User: What is the target, and where does the binder sit?

Model: The target is dCTP pyrophosphatase, possibly just one domain of it. The site is mostly helical, with a short connecting loop, and the binder is a nanobody. All structures and binding effects here come from modeling, with no experimental test.

User: Here is the target: MAHFNECAHLIEGVDKANRAYAENIMHNIDPLQVMLDMQRHLQIRLANDKPETNRHPDSLETAGEVLAWLRNQDDYIADETRELYTSLGGMSNGEKEASAVWKPWKKRYSEMQSKKIQDLSPEDQLEIKFELIDQFHFFMNKFIALGMSAEEIFKLYYLKNAENFARQDRGY

And the starting nanobody: EVQLVESGGGLVQAGGSLRLSCAASGSIFSLNIMGWYRQAPGKQRVVVASILFLGSTNYSNSVKGRFTISRDNAKNTVYLQMNSLKPEDTAVYYCWLYQLGEESYWGQGTQVTVSS

This is the structural model for those sequences.
Amino acid sequence: MAHFNECAHLIEGVDKANRAYAENIMHNIDPLQVMLDMQRHLQIRLANDKPETNRHPDSLETAGEVLAWLRNQDDYIADETRELYTSLGGMSNGEKEASAVWKPWKKRYSEMQSKKIQDLSPEDQLEIKFELIDQFHFFMNKFIALGMSAEEIFKLYYLKNAENFARQDRGY
Amino acid sequence: EVQLVESGGGLVQAGGSLRLSCAASGSIFSLNIMGWYRQAPGKQRVVVASILFLGSTNYSNSVKGRFTISRDNAKNTVYLQMNSLKPEDTAVYYCWLYQLGEESYWGQGTQVTVSS
Repeated sequence: MAHFNECAHLIEGVDKANRAYAENIMHNIDPLQVMLDMQRHLQIRLANDKPETNRHPDSLETAGEVLAWLRNQDDYIADETRELYTSLGGMSNGEKEASAVWKPWKKRYSEMQSKKIQDLSPEDQLEIKFELIDQFHFFMNKFIALGMSAEEIFKLYYLKNAENFARQDRGY
Repeated sequence: EVQLVESGGGLVQAGGSLRLSCAASGSIFSLNIMGWYRQAPGKQRVVVASILFLGSTNYSNSVKGRFTISRDNAKNTVYLQMNSLKPEDTAVYYCWLYQLGEESYWGQGTQVTVSS
């Protein structure tokens, strides 16, 4: 119930999302920086509203504090990875057959292994995409912990990507 | 439902400075972007600088190093400190506010004239 109906409800806001994206492009505002700002804002609100279980992202000063934060994000990503696998099984939350994609002993395992993503229901395709977005939120919290801007993320990605191609050119 | 009131424009000699202010009032969401645009005579309105709610800034190349945008979220006010002004900075300067996922709002504009 919460699995499908929550995703369907979110798509009702797509007109606002379309306007937000178009406005950012029109005004030369980096969409990645806006996403980082939205994520940071959420984390600050959580720290203010529920300080017992949420740290302010700007309070991370030591390597140990940063590591603890990163491990928490990785735990959340692992949880969302399991939900992604469930979505690829084509099942809503709570159904045991939803695990068929990664459990070879389930009756639906062979059926789900051969199914094309584009042949899944629109609802299942949307759920898969939102599970990836959930993982992305937690990954962005890692960048936030290290104070990285969208500009720094881009530049470092560019440098690593160039090296990866150079390694392939060297025969690997 | 959002009003923007600009101030601080005027006439200044080349090399001089001005500070523009824009106060926003009305139904303002916390996730907003504020900025400044300018329109020189006979030209299109173009971005000068923008500042996100949490302080990230962006500048056009023509003003980098000379202009500084800042904001006071408690007052819903954005500022543009304009230093080392040049005659080509002459324009009507417009305050702009965008509420993410909603509408953009514009001020009435304030004239900045830089004499040689």

How do they meet?

Model: Numbering is sequential along each chain, rather than by an antibody scheme. The nanobody's CDR3 loop lies along target residues Lys16 to His27, and its framework also reaches His27. CDR1 and CDR2 cover the target's loop at Asn28 and Ile29 and the helix from Gln33 to His41.

User: What does the nanobody substitution S104Y do?

Model: It is predicted to diminish binding sharply. Ser104 in CDR3 hydrogen-bonds to target Glu23. Tyrosine carries its hydroxyl much farther out, which may break that bond, but the candidate has no reliable pose to inspect.

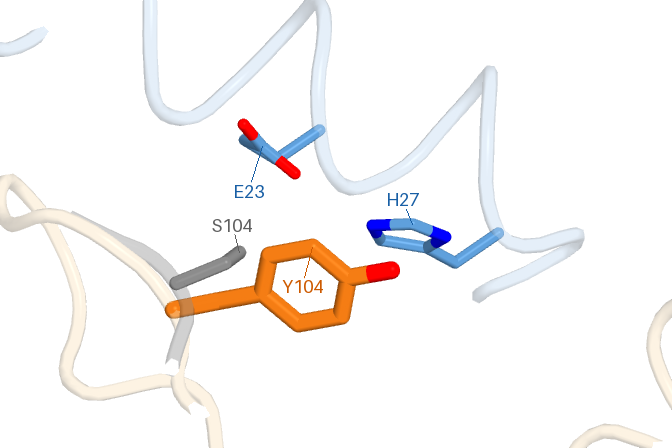
S104Y beside target Glu23 and His27, with the old side chain gray, the new one orange and target residues blue. Throughout, dashed lines are the polar contacts of just the one model drawn; the text counts only contacts that most of the models share.

User: And L52H, in CDR2?

Model: Predicted affinity falls steeply. Leu52 rests against target Gln33, Val34 and Asp37. A polar ring may fit there less well, though the model cannot place this candidate with confidence.

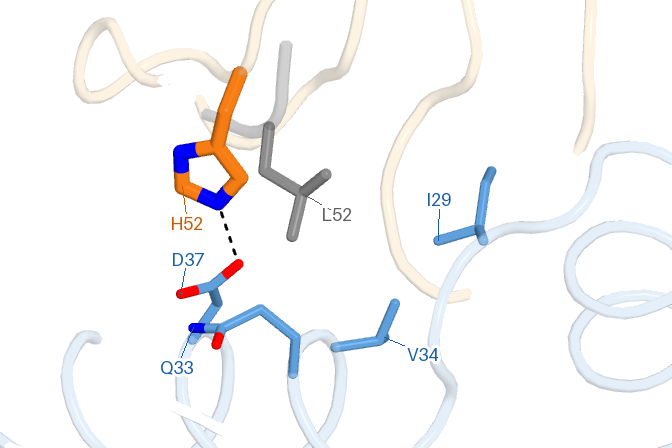
L52H with target Ile29, Gln33, Val34 and Asp37.

User: What about G101D, in CDR3?

Model: Predicted affinity drops heavily, and no dependable pose emerges. The backbone of Gly101 hydrogen-bonds to target Arg19. Aspartate might seem suited to the nearby Lys16, but it could crowd the site or restrict the loop.

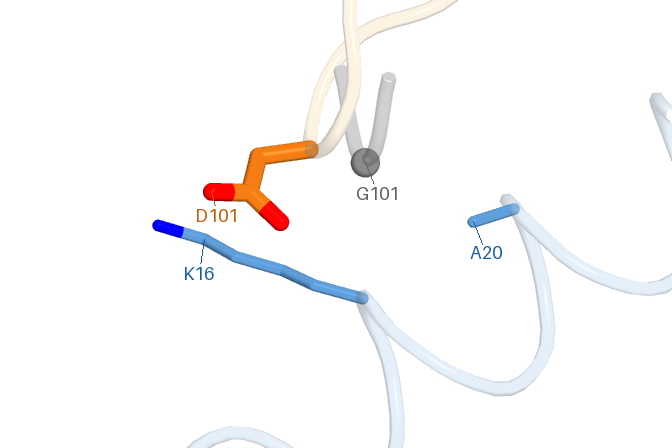
G101D with target Lys16 and Ala20.

User: How does Y98H fare?

Model: It is predicted to diminish binding. Tyr98 in CDR3 lies against target Glu23 and hydrogen-bonds to the backbone of Ala20. Histidine may be too short to do both, although its placement is uncertain.

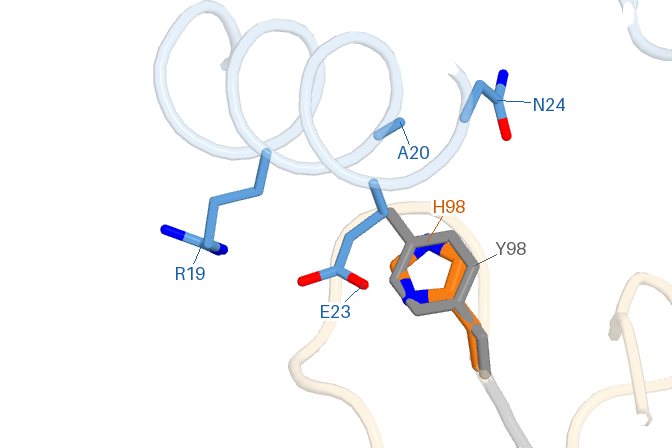
Y98H with target Arg19, Ala20, Glu23 and Asn24.

User: What happens with W96T+S104Q?

Model: Predicted affinity falls a long way. The pair removes Trp96's broad ring from target His27 and Ile29 and replaces the serine bonded to Glu23. No trustworthy pose results, and either substitution could be responsible.

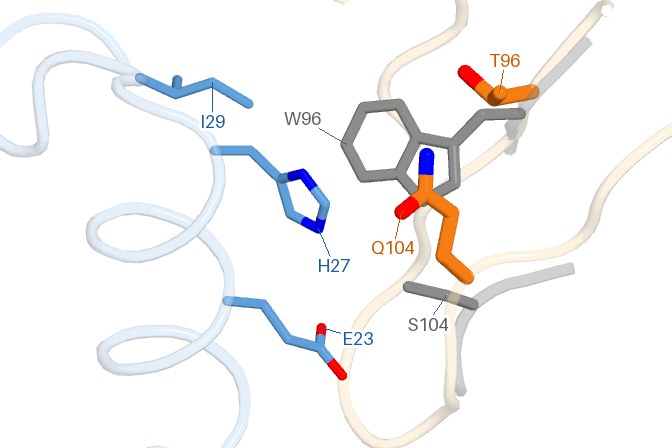
W96T+S104Q with target Glu23, His27 and Ile29.

User: And S104H?

Model: This is predicted to diminish binding greatly. Histidine can donate a hydrogen bond, but perhaps not with the geometry serine offers target Glu23. The modeled complex is too uncertain to tell.

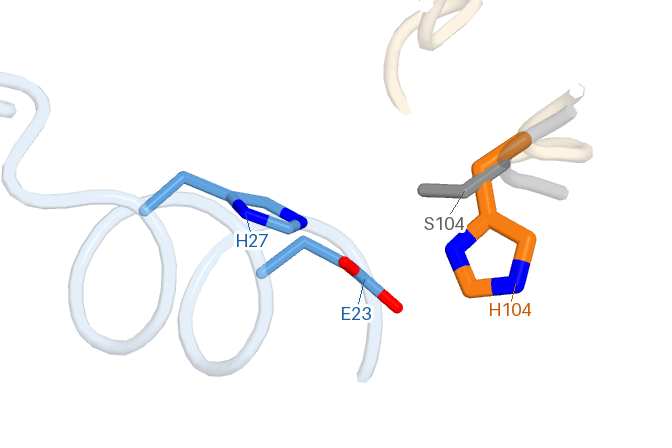
S104H with target Glu23 and His27.

User: What does G101Y do?

Model: Predicted affinity plunges, leaving no credible pose. As with aspartate, adding a side chain may disturb the backbone's approach to target Arg19.

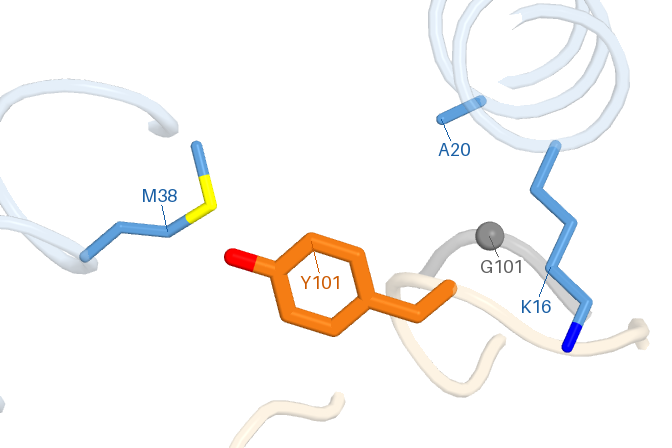
G101Y with target Lys16, Ala20 and Met38.

User: And G101A?

Model: It too is predicted to diminish binding sharply, again without a settled pose. Even a methyl group is costly, which suggests that the bond to target Arg19 needs glycine's small size or backbone freedom.

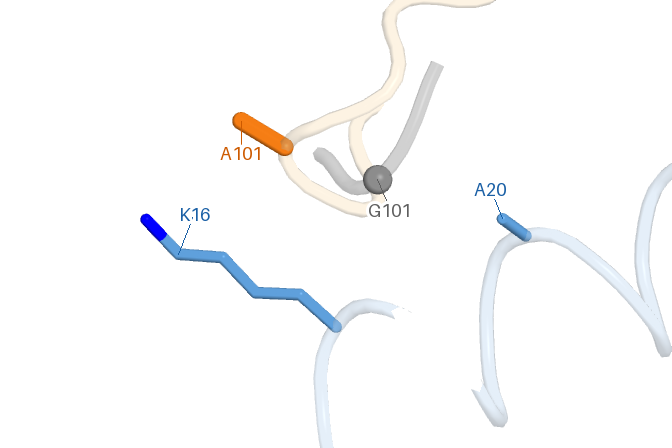
G101A laid onto the earlier design's pose, with target Lys16 and Ala20.

User: What about S104V?

Model: Predicted affinity falls, though less than with tyrosine or histidine. Valine has no hydroxyl to offer target Glu23, and its own contacts cannot be assigned reliably.

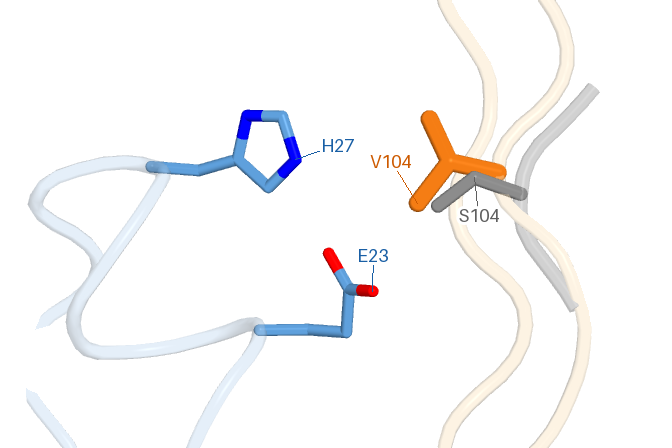
S104V with target Glu23 and His27.

User: How does S50E+L100F fare?

Model: The pair is predicted to diminish binding severely. Ser50 in CDR2 only grazes target Ile29, while Leu100 in CDR3 nestles against Ala20, Val34 and Met38. A charge beside Ile29 or a bulky ring in that hydrophobic patch could each hurt, and there is no firm pose to help decide.

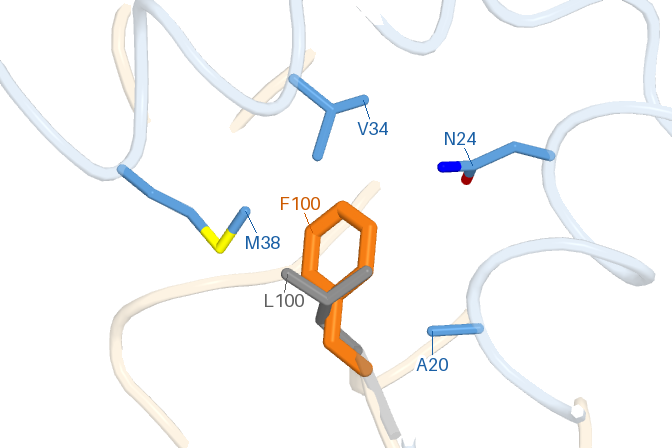
L100F laid onto the earlier design's pose, with target Ala20, Asn24, Val34 and Met38.

User: And L31I+Y98F?

Model: Predicted affinity falls markedly, with no convincing pose. Isoleucine reshapes the CDR1 side chain touching target Met38 and His41, and phenylalanine lacks Tyr98's hydroxyl for bonding to Ala20. Their effects cannot be separated. The starting nanobody is still the incumbent, the best so far.

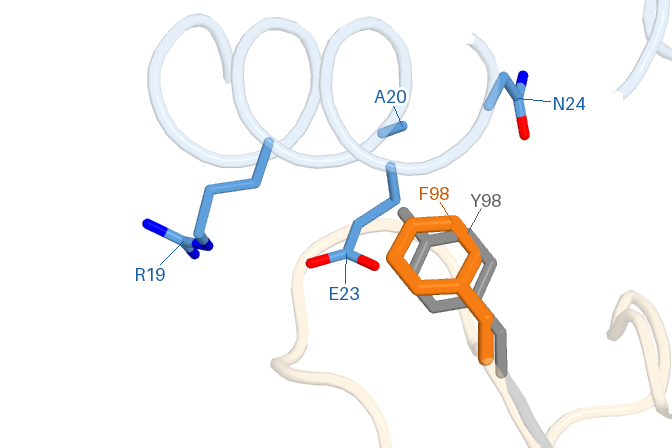
Y98F with target Arg19, Ala20, Glu23 and Asn24.

User: What does S50Q+S104E do?

Model: It is predicted to boost binding, and both substitutions carry forward in the new incumbent. Gln50 reaches farther than serine, hydrogen-bonding to the backbone of target His27 and leaning on Ile29. Glu104 trades the bond to Glu23 for one to His27, despite sitting close to Glu23's like charge. Meanwhile, the nanobody's Leu52 loses contact with Val34 and Asp37, and its Ser56 loses a hydrogen bond to Gln33. The bonds to His27 plausibly outweigh these costs, but neither substitution can be credited alone.

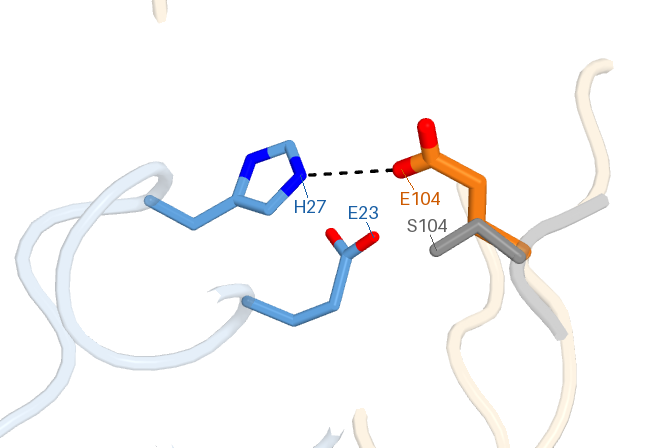
S104E with target Glu23 and His27.

User: What about E103Y on that incumbent?

Model: Predicted affinity is essentially unchanged. Neither glutamate nor tyrosine makes lasting contact with the target from this CDR3 position, so Glu103 stays.

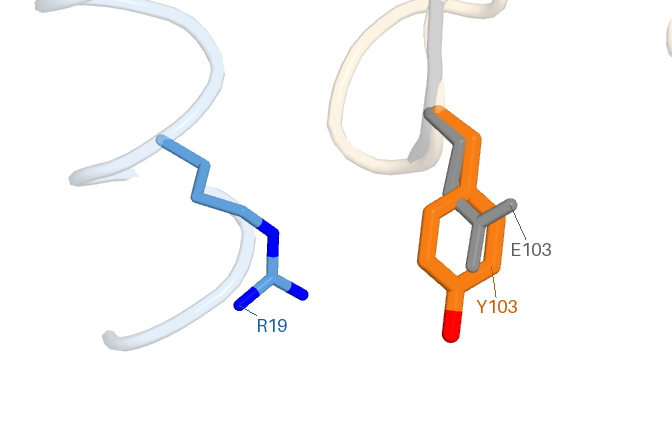
E103Y with target Arg19.

User: And L52K+L54D, in CDR2?

Model: Predicted affinity falls. Lys52 swaps leucine's contact with target Gln33 for a salt bridge to Asp37, but Asp54 gives up Leu54's packing against Asp37 and Arg40. Elsewhere, the nanobody's Trp96 and Tyr98 gain hydrogen bonds, while Ser30, Gln50 and Leu100 lose contacts. The new polar links apparently do not repay the lost packing.

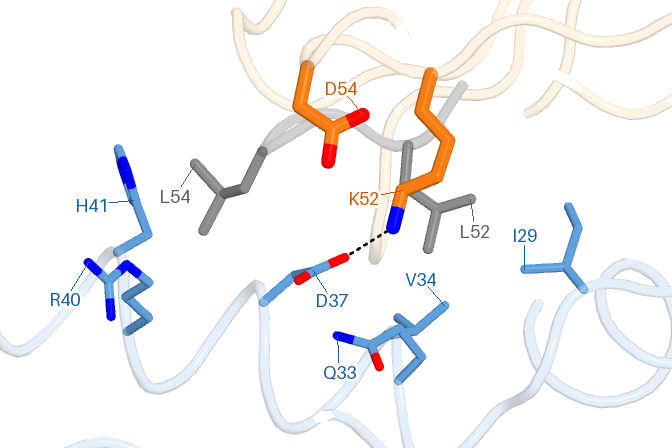
L52K+L54D with target Ile29, Gln33, Val34, Asp37, Arg40 and His41.

User: How does L54F fare?

Model: Predicted affinity rises, making this candidate the incumbent. Phe54 keeps leucine's contacts with target Asp37 and Arg40 and extends to His41 and Ile44. The nanobody's Ser30 also settles against His41, and its Leu31 against Asp37. Although this helix face is partly charged, it seems to welcome a broad ring lying across its side chains.

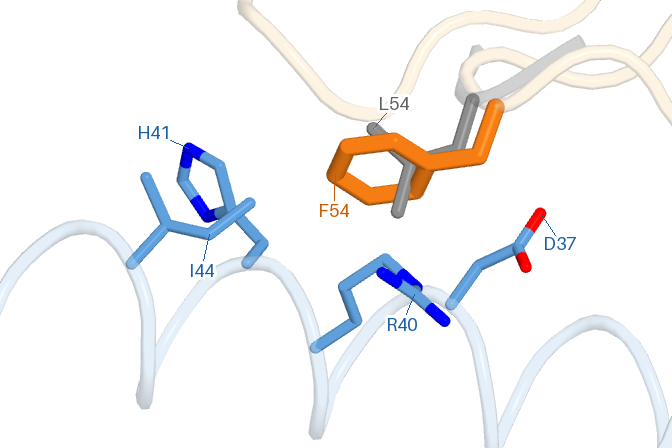
L54F with target Asp37, Arg40, His41 and Ile44.

User: What happens with L31I+F54M?

Model: This is predicted to diminish binding. Ile31 keeps target His41 but loses Asp37 and Met38, and Met54 keeps Asp37 and Arg40 but loses His41 and Ile44. Both cover less of the helix, so either may contribute.

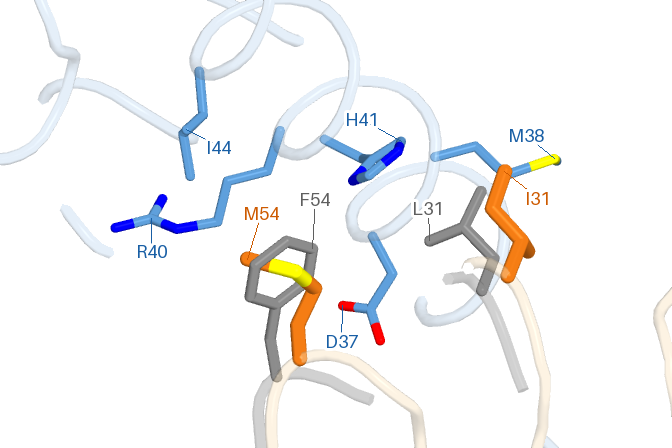
L31I+F54M with target Asp37, Met38, Arg40, His41 and Ile44.

User: And Q50G+F54Y?

Model: Predicted affinity falls. Gly50 forfeits the bond to the backbone of target His27, whereas Tyr54 retains phenylalanine's packing and adds a hydrogen bond to His41. That points toward the loss of Gln50 as the cause, though the tyrosine is not assessed alone.

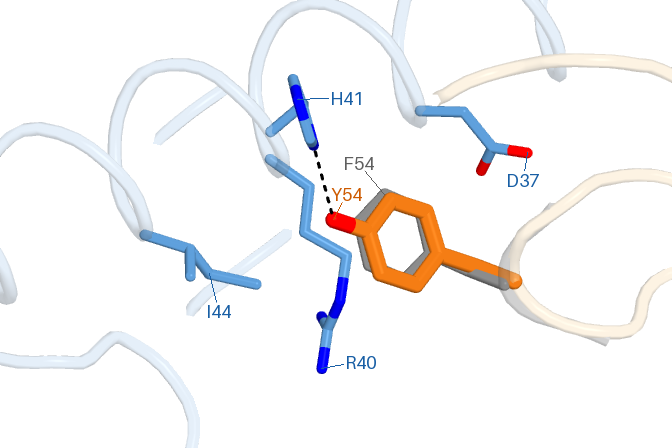
F54Y with target Asp37, Arg40, His41 and Ile44.

User: Which design is best overall?

Model: The one carrying S50Q+L54F+S104E. Its predicted affinity is far above the starting nanobody's, and its modeled interface is moderately confident.

Its sequence is: EVQLVESGGGLVQAGGSLRLSCAASGSIFSLNIMGWYRQAPGKQRVVVAQILFFGSTNYSNSVKGRFTISRDNAKNTVYLQMNSLKPEDTAVYYCWLYQLGEEEYWGQGTQVTVSS

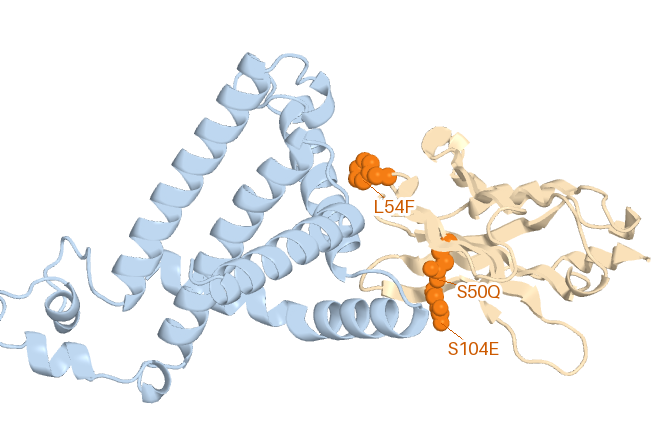
The final complex, with the target pale blue, the nanobody pale orange and side chains that differ from the start as orange spheres.

User: What does this target want from a binder?

Model: The predictions favor surrounding target His27 with aromatic and hydrogen-bonding groups: the binder's Tyr37 and Trp96, plus Gln50 and Glu104 as a pair. Along the helix from Asp37 to Ile44, they favor a broad ring at binder position 54, with phenylalanine the best supported.

They also favor keeping the binder's leucines at 31, 52 and 100 for packing, Tyr98 against target Glu23, and Gly101 for its backbone bond to Arg19, next to Glu102's salt bridge with Lys16. Position 103 appears to matter little.

They argue against adding a side chain at 101, putting histidine at 52 or 98, placing a ring or valine at 104, and trading CDR2's packing for charged groups.